Researcher: The target is the HemN C-terminal domain-containing protein from Vibrio, possibly just one domain of it: MQSNLCLQLHSSLHMDSLTLLRYLTLQPMGICHFAEIQSSITDYLSHPIDKVLNTLQSSDCIHLKENRIALTDFGLDFVEMNNYT

The starting nanobody, numbered sequentially along its chain, is: QVQLVETGGGLVQAGGSLRLSCVASGGDFSQMFMGWFRQAPGKERDFVAGISRGGGNTYYQDSVKGRFTISRDNAKNTVYLQMNSLKPEDTAVYYCKAVLGYLERRRRRANVWGRGTLVTVSS

Folding the sequences together gives this model.
């Protein structure tokens, strides 16, 4: 457990995963360069971005290829599942 | 019109197991993205697990990974949640949810909820 977690508004890994996926849904073709997503969303995450990315990749919600991150069909469905209706 | 009916809830001691079932009717189940949510007393409804239309991909909330397994049988129009190593904090009403329609997010999608089934885990 990280020693500085008590200082932030803490979001679960599930919530951080949705934050990253929702960002991707706003990108053309659901694709974003790693540097762009890192600079754009890291400050909104409670967990290190590489942990969030590994979780999403292992769940097949994204594909990582070279310097790009791409939303999968499963990732899009997962976001829809977690949208409030 | 799609309807979802959950069964399999009940009272179980901590460390025990339950299997929930959710039967869908009134649609093409093979085209439904299926998931389980739960709502503990006084809390918001929380995501538990989800499963792809073909069943090849799953996603679990961290608190249930390794203990819960989501699966589906498209021939029986049924999604399951196998819950093992149950803890008192798993006590909740469990809801089945379906996302219908096309994958593309610009198209209208229908979200359907089941009525829920109560799971009580006693210590």

Modeller: All structures and binding effects here are predictions; none of these binders has been made or tested.

Researcher: What does V99I do in the binder's CDR3?

Modeller: It is predicted to be tolerated, with about the same affinity. Valine lies against the target's helical residues E80 and M81, and isoleucine, one carbon larger, reaches the same partners. Nearby, binder K97 loses its hydrogen bond to the backbone of target N83. The starting design remains the parent, the best so far and the base for new edits.

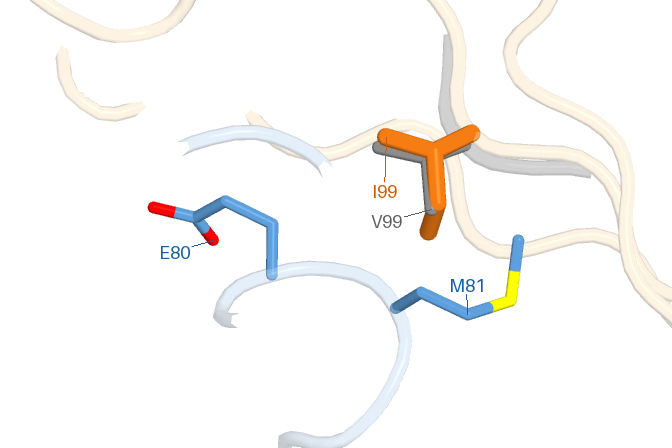
V99I beside target E80 and M81, with the old side chain gray, the new one orange and target residues blue. Dashes in these pictures mark polar contacts in a single prediction; the description keeps to bonds found in a majority of the models.

Researcher: And N57L, in CDR2?

Modeller: Predicted affinity falls. The asparagine donates a hydrogen bond to D60, in a target loop, and rests against target F74. Leucine touches both but cannot make that bond, and the binding pose shifts. A nonpolar side chain is probably a poor neighbor for the carboxylate. The parent keeps N57.

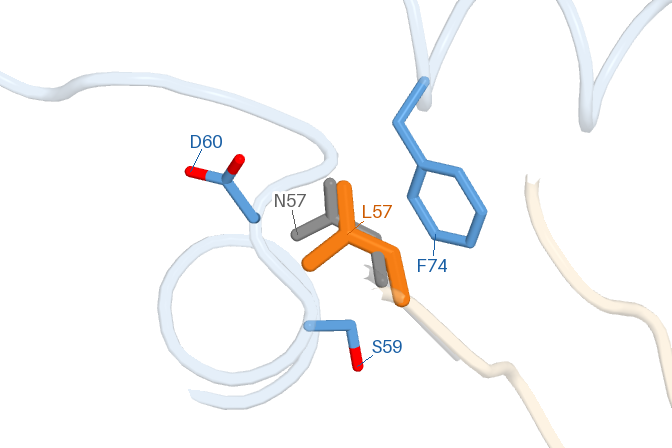
N57L near target S59, D60 and F74.

Researcher: How does a mutant with both N57K and L100W fare?

Modeller: Its predicted affinity is higher, and it becomes the parent. Lysine keeps the contact with target F74 and replaces the hydrogen bond to target D60 with a salt bridge. Position 100, in CDR3, has no consistent target contact as either leucine or tryptophan. The charge pair is a plausible explanation, but the edits come together, so neither can be given the credit.

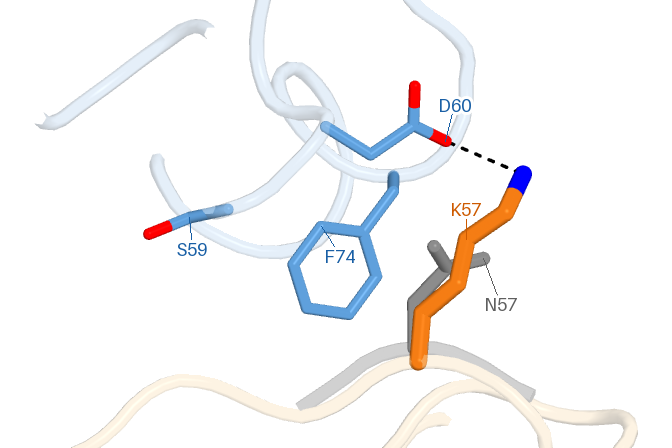
N57K with target S59, D60 and F74.

Researcher: What about K97L in CDR3?

Modeller: That is predicted to be severely damaging, so K97 stays. In the parent, the lysine lies against target M81 and hydrogen-bonds to its backbone. Leucine has no group to donate such a bond, which may be the problem. The mutant has no reliable predicted pose, so its contacts can't be described.

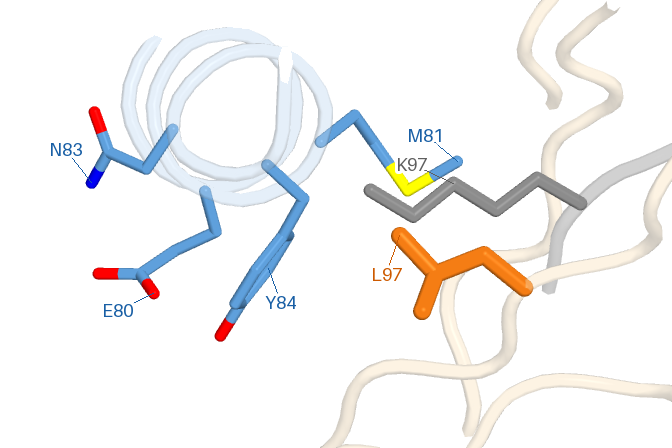
K97L near target E80, M81, N83 and Y84.

Researcher: Further along CDR3, what happens with L103Y?

Modeller: Predicted affinity is lower. Leucine sits against target D73, whereas tyrosine contacts L76 and D77 on the same helix and hydrogen-bonds to D77. The new contacts look reasonable and don't explain the decline, though giving up D73 might contribute. The parent retains leucine.

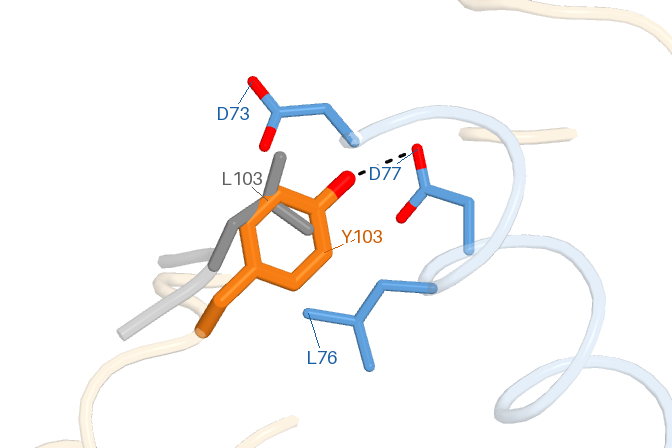
L103Y alongside target D73, L76 and D77.

Researcher: And Y59H in CDR2?

Modeller: This edit is predicted to be advantageous and is carried forward. The tyrosine touches target S59, C61, F74 and F78. Histidine gives up C61 but keeps the others and adds a hydrogen bond to the target's S59. Elsewhere, binder F37 loses contact with target Y84. The smaller ring seems to suit a spot where a hydroxyl sits beside aromatic side chains, since it can engage both.

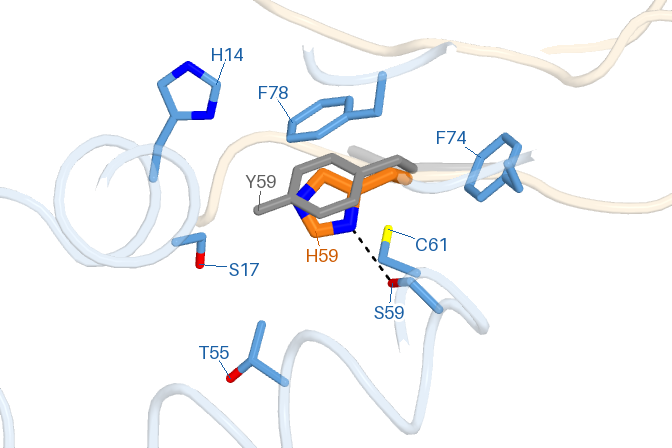
Y59H among target residues including S59, C61, F74 and F78.

Researcher: Suppose F33I in CDR1 is combined with V99I.

Modeller: Predicted affinity falls sharply, and neither edit is kept. Binder F33 lies across target F74, D77, F78 and M81, but isoleucine reaches only D77 and M81. Position 99 still touches target E80 and M81, and binder W113 picks up target Y84. The lost aromatic contacts are the likelier cause, although this mutant cannot separate the edits.

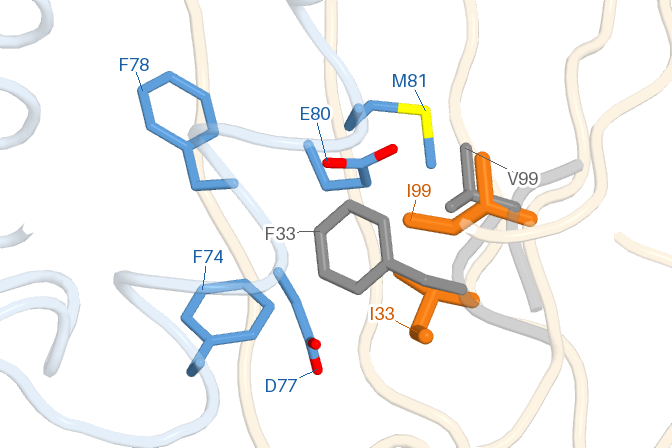
F33I and V99I with target F74, D77, F78, E80 and M81.

Researcher: What does T58I do in CDR2?

Modeller: It is predicted to be damaging, and the parent is unchanged. Threonine and isoleucine both only graze target S59 and F74, so the contacts offer no explanation. The threonine hydroxyl could matter within the binder itself, but that is conjecture.

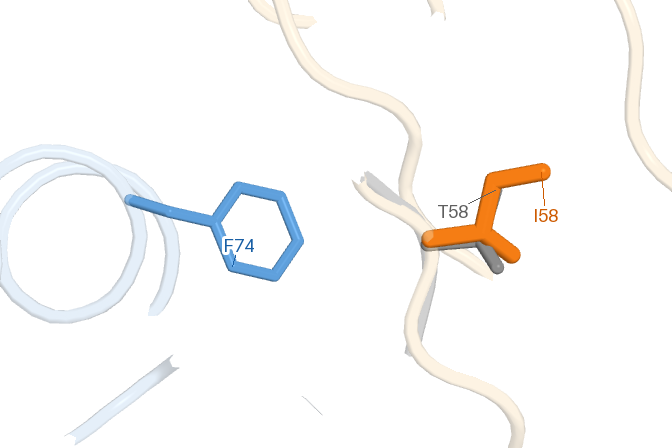
T58I near target F74.

Researcher: And T58I together with R109Y in CDR3?

Modeller: Predicted affinity is lower than the parent's, so the pair is dropped. In this parent, R109 only brushes target Y84. Tyrosine settles against target L76, D77 and E80, with a hydrogen bond to D77, and binder R106 gains a salt bridge to target D73. Meanwhile, I58 just grazes target F74, and binder H59 loses its packing against target S59. The decline is consistent with what T58I does alone.

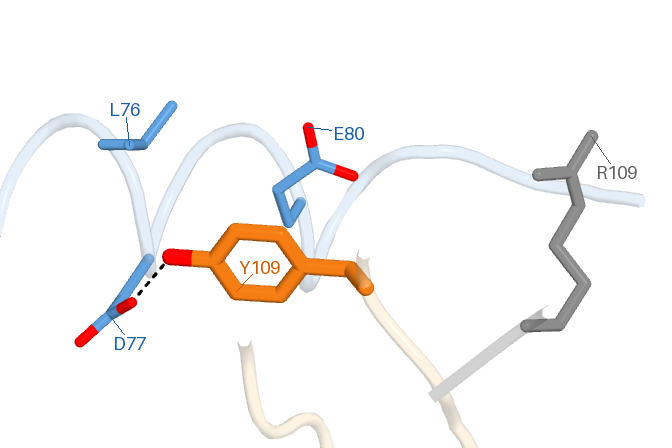
R109Y with target L76, D77 and E80, the old binder overlaid on the new pose.

Researcher: What about R109Y by itself?

Modeller: It is predicted to be tolerated, with no clear gain, so the parent keeps arginine. Tyrosine again trades the glancing contact with target Y84 for packing against L76, D77 and E80 and a hydrogen bond to D77. Extra contacts evidently need not raise predicted affinity. This result also points to T58I as the liability when the two are paired.

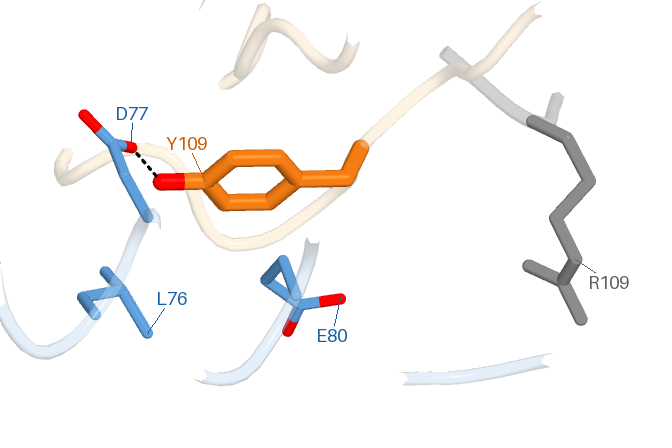
R109Y beside target L76, D77 and E80, the old binder overlaid on the new pose.

Researcher: How does R109Y do when paired with F33I?

Modeller: Predicted affinity is far lower, and the parent stands. Position 33 again loses target F74 and F78 while keeping D77 and M81. The pose shifts, with Y109 hydrogen-bonding to target D77 and touching E80. Since R109Y alone makes little difference, suspicion falls on F33I.

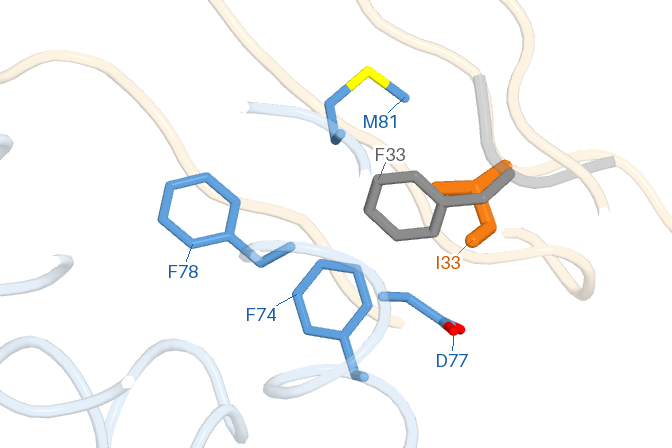
F33I with target F74, D77, F78 and M81.

Researcher: And F33I alone?

Modeller: On its own it is predicted to be highly damaging, enough to account for both double mutants containing it. Isoleucine still touches target D77 and M81 but no longer meets F74 or F78. Those phenylalanines lie a helical turn apart, and a broad, flat ring can probably span them where a short, branched side chain cannot. F33 stays.

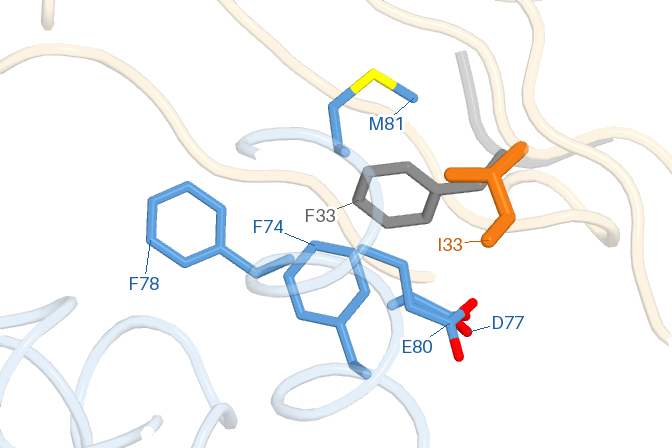
F33I facing target F74, D77, F78, E80 and M81.

Researcher: What is the effect of R109H?

Modeller: Predicted affinity falls, so arginine remains. Histidine exchanges the faint contact with target Y84 for a hydrogen bond to target E80. Loss of positive charge is an incomplete explanation, because neutral tyrosine is tolerated. Perhaps histidine gives up arginine's attraction to this acidic surface without gaining tyrosine's packing in return.

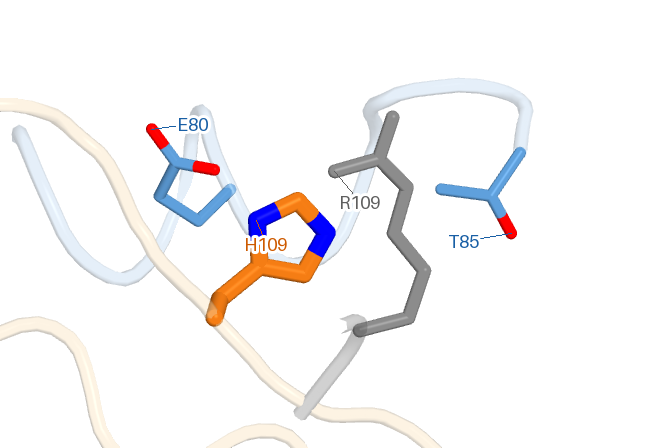
R109H near target E80 and T85, the old binder overlaid on the new pose.

Researcher: Back at position 97, what about K97W?

Modeller: Predicted affinity falls steeply, and the edit is discarded. In this parent, lysine touches target M81 and hydrogen-bonds to the backbones of M81 and N83. Tryptophan lies against target E80 and M81 without those bonds, and the pose shifts. Binder F33 and F47 both lose target F78, and F47 also loses H14.

There are gains: binder L103 touches target L71 and bonds through its backbone to D73, while binder R106 bonds to the backbone of target T25. They don't compensate. Taken with K97L, this suggests that lysine's amino group anchors the binder at carbonyls near the end of the target helix.

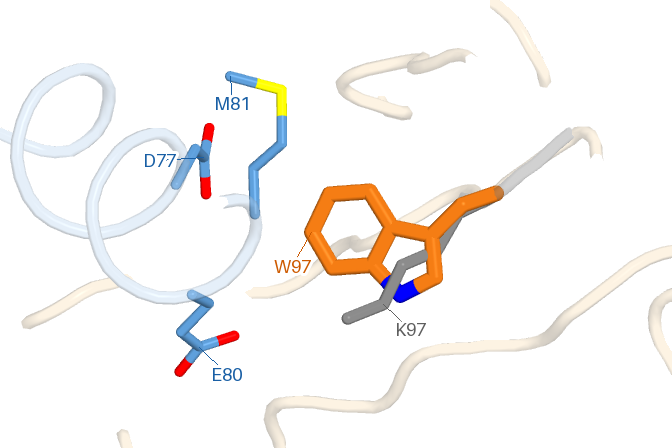
K97W with target D77, E80 and M81, the old binder overlaid on the new pose.

Researcher: What does G35E do in CDR1?

Modeller: The edit is predicted to be very damaging and is not adopted. Glycine makes only marginal contact with target M81, and the mutant yields no dependable pose. Glutamate would probably crowd this spot and bury a charge beside the methionine, though no modelled contacts confirm that.

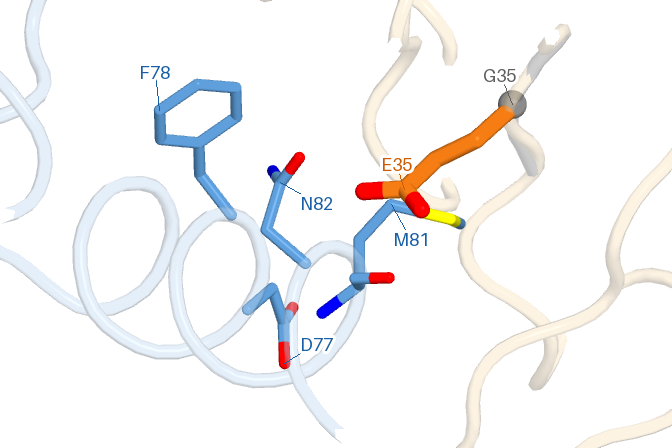
G35E near target D77, F78, M81 and N82, the mutant overlaid on the parent's pose.

Researcher: And G50L with I51M, both in CDR2?

Modeller: Predicted affinity is much lower, so both original residues stay. Each only skims target F74 in the parent. L50 now presses against target F78 and M81, M51 has no lasting target contact, and the pose shifts. Binder F47 loses target F78 and N82, and binder H59 loses its hydrogen bond to target S59. In exchange, binder F37 reaches target Y84, and binder K97 and N111 bond to target E80, the lysine to its backbone. Leucine may be displacing F47 from its partners, but neither edit is isolated.

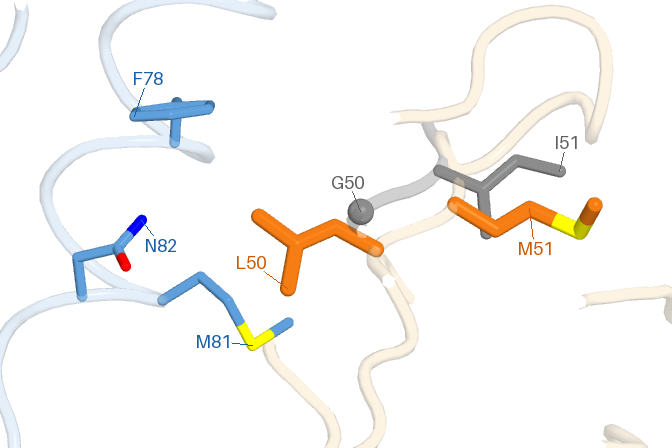
G50L and I51M with target F78, M81 and N82.

Researcher: What does V99I do alone in the current parent?

Modeller: Here predicted affinity rises, and the edit is kept. Isoleucine retains valine's contacts with target E80 and M81 and also reaches D77, so its extra carbon may fit more snugly against the helix. In the starting design, the same edit misses D77 and makes little difference. Its value appears to depend on the rest of the binder.

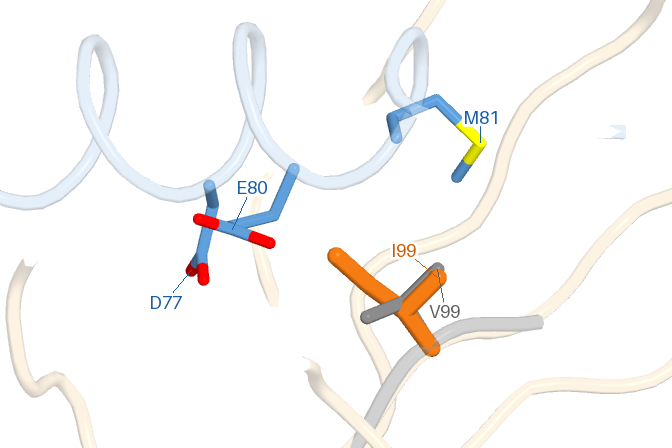
V99I against target D77, E80 and M81.

Researcher: Which design is best overall?

Modeller: That mutant, carrying N57K, Y59H, V99I and L100W. Its predicted affinity is far higher than the starting design's, and its interface is modelled with confidence. Its sequence is: QVQLVETGGGLVQAGGSLRLSCVASGGDFSQMFMGWFRQAPGKERDFVAGISRGGGKTHYQDSVKGRFTISRDNAKNTVYLQMNSLKPEDTAVYYCKAIWGYLERRRRRANVWGRGTLVTVSS

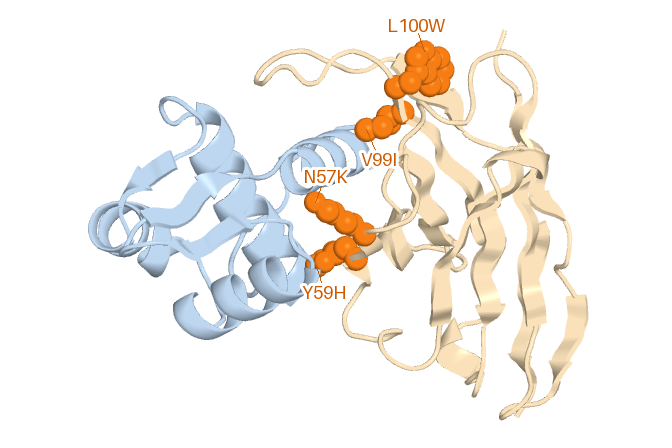
The whole final complex, with the target pale blue, the binder pale orange and side chains that differ from the start shown as orange spheres.

Researcher: So what does this target want from a binder?

Modeller: The predictions favor aromatic cover for the helix face bearing target F74, F78 and M81. Binder F33 spans these residues, with F47 on F78 and F37 on M81, although those two framework positions are never varied. Beside them, the predictions favor lysine at binder position 97 for backbone hydrogen bonding, isoleucine at 99 for close packing, and leucine over tyrosine at 103.

Around that core, they favor complementary polar groups. Histidine at binder position 59 bonds to target S59 while touching the aromatic patch. Lysine at 57 pairs with target D60, though its benefit is never separated from L100W. Binder R53 and R109 both form salt bridges with target D77 in the best design, but R109's contacts vary between models, and tyrosine is tolerated there.

The predictions argue most strongly against trading the ring at 33 for isoleucine, putting hydrophobic residues at 97, placing glutamate at 35, or combining G50L with I51M. They also disfavor leucine at 57, isoleucine at 58 and histidine at 109. New contacts appear to help most when they leave the aromatic packing and the lysine anchor intact.